# Mutating a minibinder against a Perkinsus glutathione-specific gamma-glutamylcyclotransferase

The surface covered by this 66-residue minibinder, on a glutathione-specific gamma-glutamylcyclotransferase from Perkinsus, was made of a short helix and several neighboring loops. Exposed aliphatic and aromatic side chains lay there among arginine, lysine and glutamine. The structures and binding effects described here are a model's plausible estimates, and none was measured.

Target sequence: MGYSDTNYVFAYASLMWDGPSMAGIVRTIPATLKGYSREMCIKSYVYRGTRENPGLCMGLKHSPGGHCDGMVLEMDREQMKDTLRRIDQRELVMGAYTREEVVVRTVDGQELLCYTYVVNEAADNYTGEISEDEKIRLICTGVGQKGPSIDYLVNLVMQLEEMGLDPGHLAPLLRRCREKLARGPAH

Starting binder sequence: SEEEEIEKKKEIIEKLKENPDKKAILDMIIEKNLKYIDLDFLEDILDKYQNGKADEANKKLDFFDH

In the starting model, the binder's second helix laid A24, I25 and M28 against the target's Y45, V46, Y47 and M94. Binder residues N33 to F41 followed the target helix running from R85 to V93, and the binder's tail, L61 to H66, reached the target's Y47, R90, E91 and K146. Each design was made from the best sequence up to that point, called the parent sequence, and was compared with it.

## K22F

With K22F, in the binder's second helix, predicted binding was essentially unchanged. Neither lysine nor phenylalanine made a lasting contact with the target, so the new ring had no evident partner. Small changes appeared elsewhere: binder D65 formed a salt bridge with target R48, for example, while binder H66 lost its hydrogen bond to target E91. The mutation was not kept.

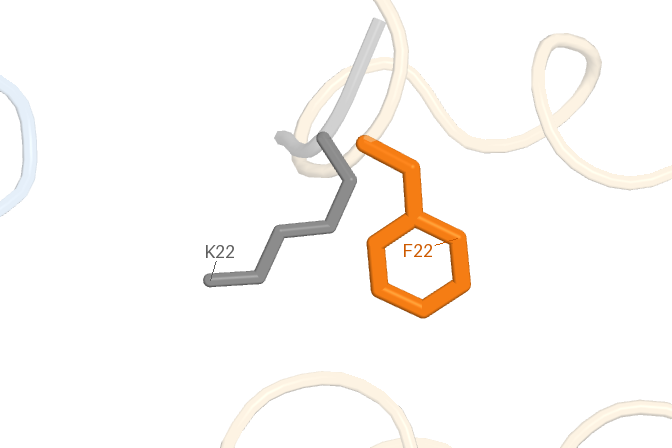
K22F is shown with the old side chain in gray and the new one in orange; target residues, blue in these close-ups, are too distant to be drawn here. Here and below, any dashes link polar atoms that lie close in one sampled model; the text counts only contacts that most of the models share.

## A24Y, D62E and F64Y

Together, A24Y, D62E and F64Y were predicted to diminish binding greatly. In the parent sequence, A24 in the second helix rested on target V46. In the tail, D62 hydrogen-bonded to target Y47 and formed a salt bridge with K146, while F64 lay against Q89, R90 and V93.

The mutant could not be placed on the target with confidence, so its contacts were unknown. All three mutations added bulk at positions already touching the target, which makes crowding plausible, but the blame could not be divided among them. The parent sequence stayed.

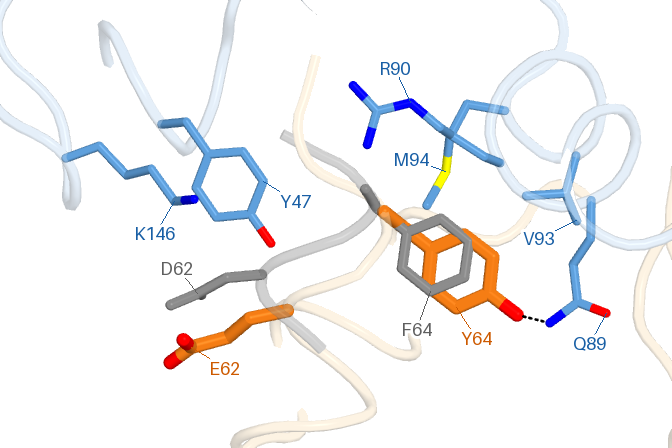
F64Y and D62E are shown with target Y47, Q89, R90, V93, M94 and K146.

## D21S, E31R and F64Q

The design carrying D21S, E31R and F64Q was predicted to bind more weakly, and it too lacked a reliable placement. Binder D21 had used its backbone to hydrogen-bond to target Q145, something serine could in principle also do. E31, in the third helix, had only grazed target R51, but an arginine there would bring like charges together. F64Q replaced the ring lying on target Q89, R90 and V93 with a polar amide. Repulsion or lost hydrophobic contact could each have contributed, and none of the three mutations was retained.

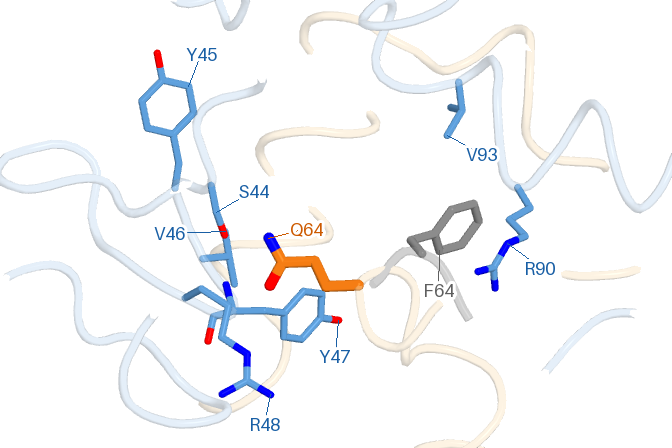
F64Q, with the variant laid onto the earlier design's pose, is shown among target S44, Y45, V46, Y47, R48, R90 and V93.

## K35E

K35E, a charge reversal in the binder's third helix, made no appreciable difference to predicted binding. The lysine had no persistent target contact, and the glutamate gained a hydrogen bond to target R85 through its backbone. No salt bridge formed with that arginine, so the new charge apparently went unused. Lysine was retained.

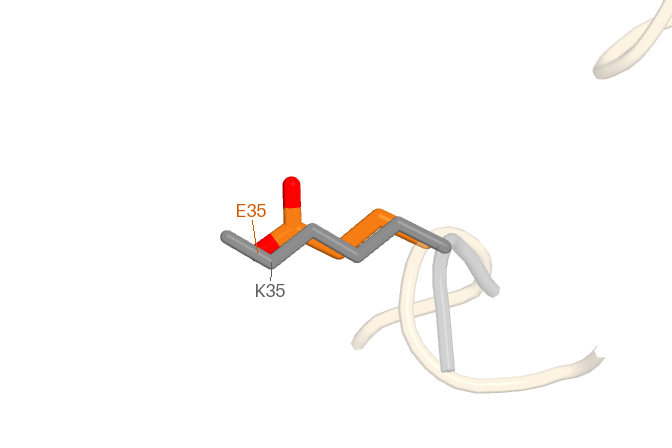
K35E is shown with no target residue near enough to be drawn.

## D21Q

Predicted binding stayed about level with D21Q. Both aspartate and glutamine at this position in the second helix made a backbone hydrogen bond to target Q145. A main-chain contact can survive a change in side-chain length and charge, which probably explains the indifference. The parent sequence kept D21.

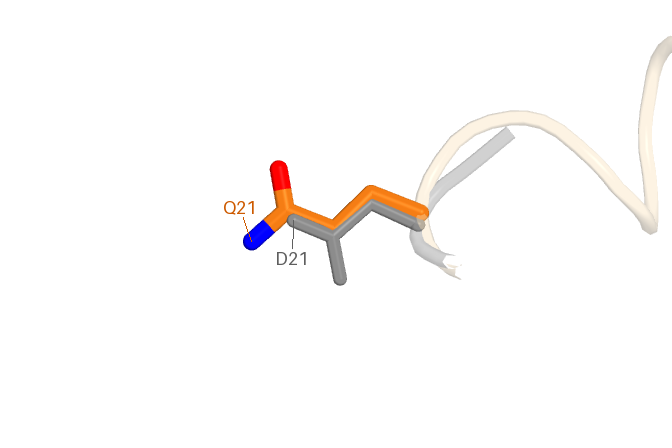
D21Q is shown without target residues, none being close enough to draw.

## F41W

F41W, in the binder's fourth helix, was predicted to boost binding. Phenylalanine had rested against Q89 on the target helix, and tryptophan did the same, while binder H66 picked up contact with target R90. The broader indole may have covered the glutamine side chain more fully, although the nearly unchanged contacts did not establish that. This design became the parent sequence.

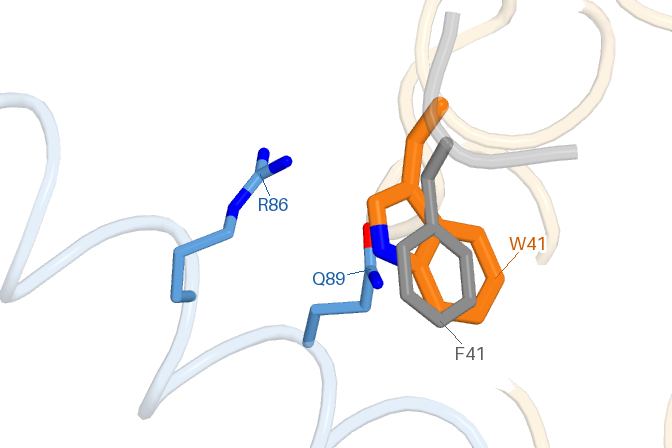
F41W is shown beside target R86 and Q89.

## N33V

N33V was computed to be highly unfavorable. Binder N33, in the third helix, had sat against target V93, with a hydrogen bond joining the two backbones. With valine, the model found no convincing arrangement of the complex.

Valine has the same main-chain hydrogen-bonding groups, but it branches close to the backbone and lacks asparagine's polar amide. The close approach to the target's main chain may therefore have depended on the shape or polarity of the side chain. N33 stayed.

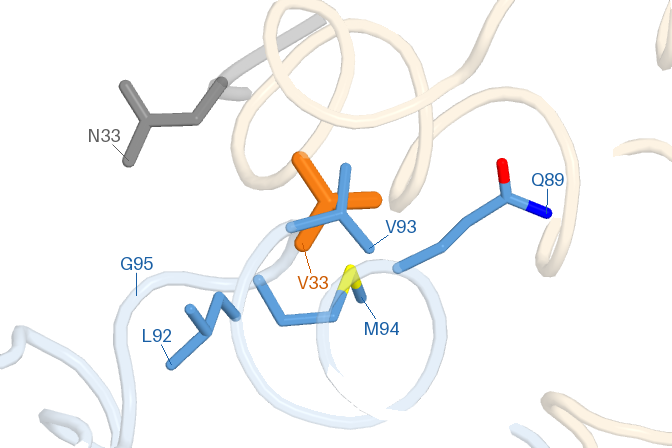
N33V, with the variant superimposed on the earlier design's pose, is shown near target Q89, L92, V93, M94 and G95.

## I25F, D38E and W41F

Combining I25F, D38E and the reversion W41F made predicted binding much weaker. Binder F25 kept isoleucine's contacts with target V46 and Y47 and also reached M94. In the loop after the third helix, E38 preserved aspartate's salt bridge to target R85 and its backbone hydrogen bond to Q89. F41, however, only brushed Q89.

The binder as a whole shifted, losing the contacts of A24 with target V46 and K32 with target M94, along with the backbone bond between N33 and target V93. The larger side chains at 25 and 38 may have kept their partners by displacing the rest of the binder, though no single cause was isolated. The design was discarded.

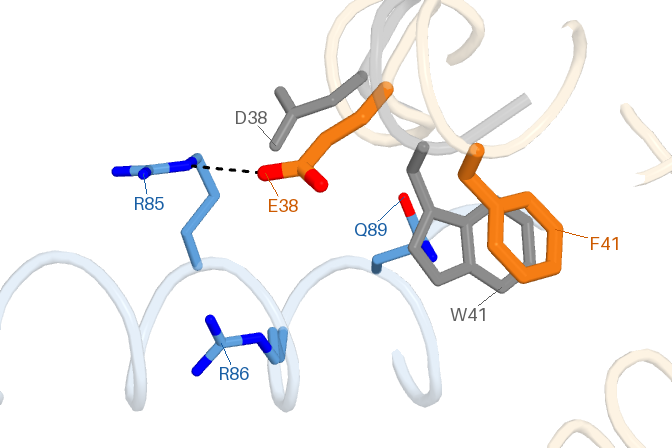
D38E and W41F are shown against target R85, R86 and Q89.

## I25Y, K32E and W41F

For I25Y, K32E and W41F together, predicted binding was about the same as for the parent sequence. Binder Y25 added target M94 to its contacts with V46 and Y47, and F41 stayed on Q89. K32, in the third helix, had touched target V93 and M94 and formed a salt bridge with D124, whereas E32 made no steady contact.

Elsewhere, binder I29 gained contact with target V93 and D62 a hydrogen bond to Y47, while the backbone bond from N33 to V93 was lost. Gains and losses may have cancelled. An aromatic residue at 25 and phenylalanine at 41 were evidently tolerable in this combination, which cast some suspicion on D38E in the previous design. The parent sequence was unchanged.

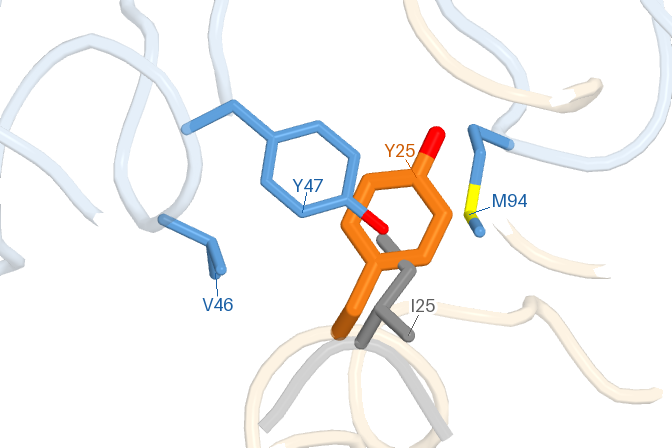
I25Y is shown with target V46, Y47 and M94.

## M28F, N33K and Y36D

M28F, N33K and Y36D sharply reduced predicted binding and left no dependable model of the complex. Binder M28 had lain across target Y45, V46 and M94, N33 against V93, and Y36, in the third helix, against L92 and V93. The design put a rigid ring in place of flexible methionine and charged groups beside the target's aliphatic residues. Given the valine result, losing N33 might have been enough, but the other two mutations could also have mattered. All were dropped.

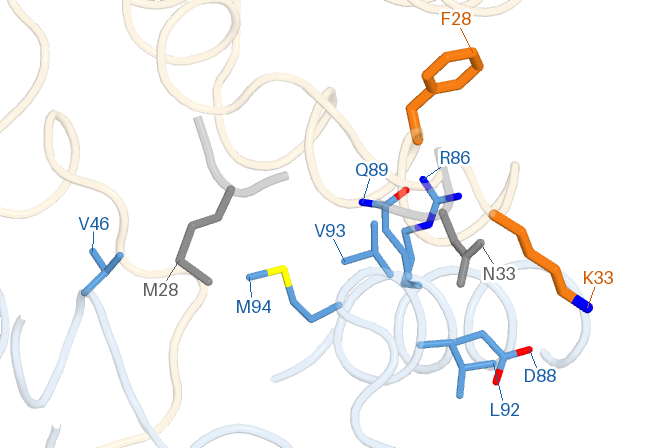
N33K and M28F, with the variant laid onto the earlier design's pose, are shown with target V46, R86, D88, Q89, L92, V93 and M94.

## M28L, I29M and Y36S

The set M28L, I29M and Y36S was predicted to bind far more weakly, again with no trustworthy placement. Leucine offered less reach than methionine toward target Y45, V46 and M94, and I29, in the adjoining binder loop, had made only glancing contact with V93 and M94. Serine removed the ring that covered target L92 and V93.

Because N33 was intact here, Y36 became a reasonable suspect: both designs that replaced it with a small polar residue fared badly. Both also changed M28, however, so the case remained open. None of these mutations was carried forward.

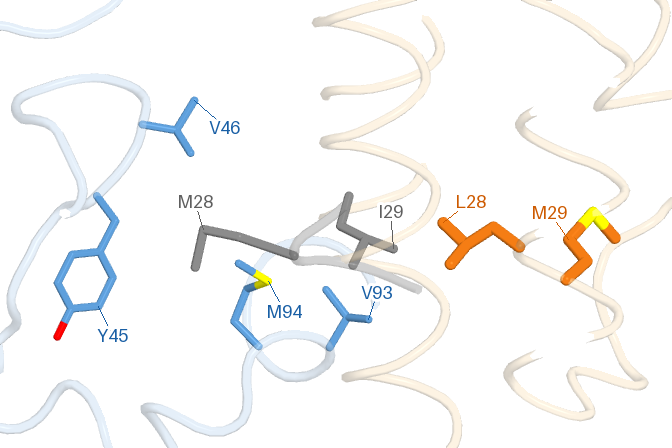
M28L and I29M, with the variant overlaid on the earlier design's pose, are shown beside target Y45, V46, V93 and M94.

## N33L

Predicted binding fell steeply with N33L. The snug contact and backbone hydrogen bond to target V93 gave way to a complex that could not be modelled confidently. Leucine resembles asparagine in outline and branches at the same carbon, so valine's early branching could not be the whole explanation. Valine, lysine and leucine all lack the short amide, suggesting that a compact, hydrogen-bonding side chain suited this spot beside the target's backbone. Asparagine was kept.

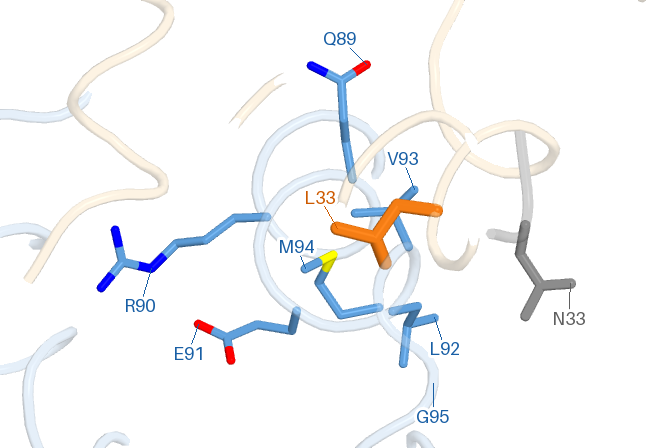
N33L, with the variant laid onto the earlier design's pose, is shown next to target residues Q89 to G95.

## D62E

On its own, D62E was computed to be unfavorable. Aspartate in the binder's tail had formed a salt bridge with target K146, while glutamate merely rested against that lysine. Binder N33 also lost its packing against target V93. Since the charge was the same, the extra methylene probably fitted poorly here. It may also have contributed to the loss in the earlier design with A24Y and F64Y. The mutation was rejected.

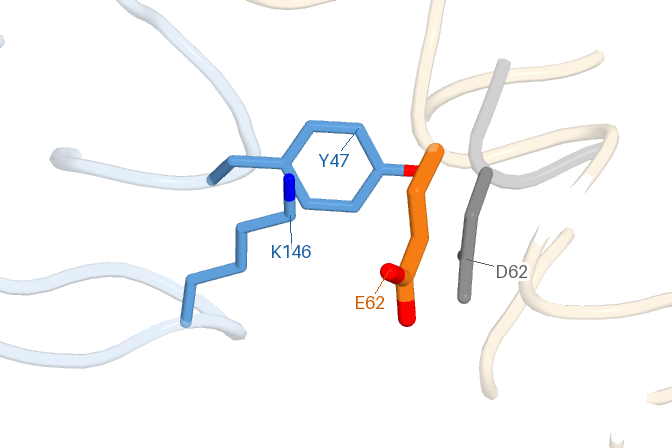
D62E is shown with target Y47 and K146.

## D65S

D65S, near the end of the binder's tail, improved predicted binding. Aspartate had lain against target Y47 and K146, with a backbone hydrogen bond to R90. Serine settled against R90, bonded to its backbone through both main chain and side chain, and hydrogen-bonded to target E91.

A small, neutral hydroxyl can donate a hydrogen bond to a carbonyl or carboxylate that aspartate would tend to repel, which probably explains the gain. Its binder neighbors adjusted too: D62 and F64 made backbone hydrogen bonds to target K146 and Y47, respectively, and F63 reached Q89, although H66 left R90. D65S joined F41W in the parent sequence.

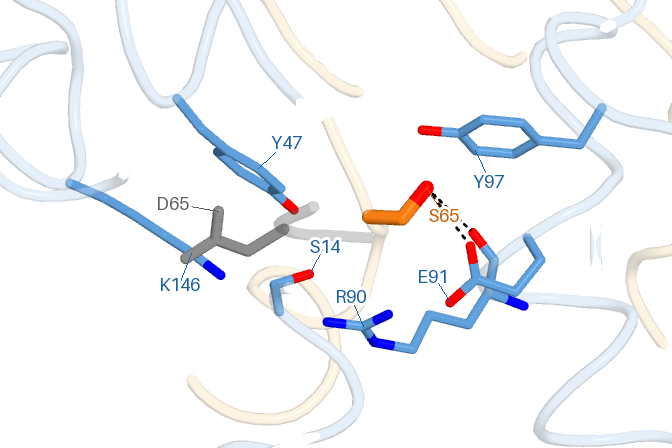
D65S is shown among target S14, Y47, R90, E91, Y97 and K146.

## M28E, N58H and D62S

With M28E, N58H and D62S, predicted binding was stronger. Binder E28 gave up methionine's contact with target V46 but stayed against Y45 and M94 and added a salt bridge to R51. Glutamate's methylenes can pack while its tip pairs with arginine, an option that phenylalanine and leucine lacked. In the fifth helix, N58 had made no lasting contact, whereas H58 hydrogen-bonded to target Q145. S62 kept the backbone bond to target K146 and nestled against Y47, suggesting that shortness mattered more than charge at that position.

Binder I30 also gained a backbone-to-backbone bond with target V93 and contact with M94, and N33 bonded to the backbone of L92. Meanwhile, A24 left target V46, and K32 lost both M94 and its salt bridge with D124. The three mutations were kept together, and none could be credited individually.

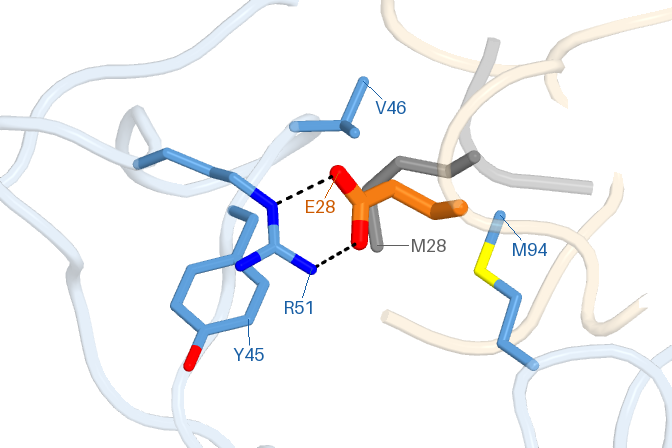
M28E is shown with target Y45, V46, R51 and M94.

## The final design and what the target wants

The best design carried M28E, F41W, N58H, D62S and D65S. It was predicted to bind far more tightly than the starting binder, with a confidently modelled interface.

Final binder sequence: SEEEEIEKKKEIIEKLKENPDKKAILDEIIEKNLKYIDLDWLEDILDKYQNGKADEAHKKLSFFSH

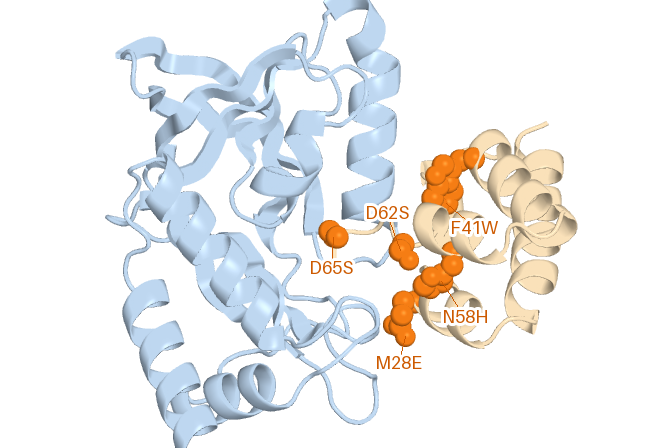
The whole final complex is shown with the target in pale blue, the binder in pale orange and the side chains that differ from the start as orange spheres.

Along the target helix, the predictions favored asparagine at binder position 33, whose side chain ended up hydrogen-bonded to the backbone of target L92 and V93. Tryptophan was preferred at 41, over target Q89, though phenylalanine was tolerated in one combination. Binder Y36 on target L92, I37 on Q89 and V93, and D38 paired with R85 completed this stretch, but their roles were never tested singly.

Across the target loops, the best model placed hydrophobic I25 on target V46 and Y47, I30 on M94, acidic E28 by R51 and H58 within hydrogen-bonding reach of Q145. In the binder's tail, the predictions favored a short residue at 62 and a small hydrogen-bond donor at 65, facing target R90 and E91. Around these, F63 and F64 covered target Q89 and R90, and H66 lay among I42, C57, M94, A96 and Y97.

The clearest things to avoid, by these predictions, were aliphatic replacements for N33 and glutamate at 62. Replacing Y36 or F64 and lengthening D38 also looked risky, although those mutations were only seen in combination. Single substitutions at 21, 22 and 35, where the side chains had no steady target partner, offered no predicted gain.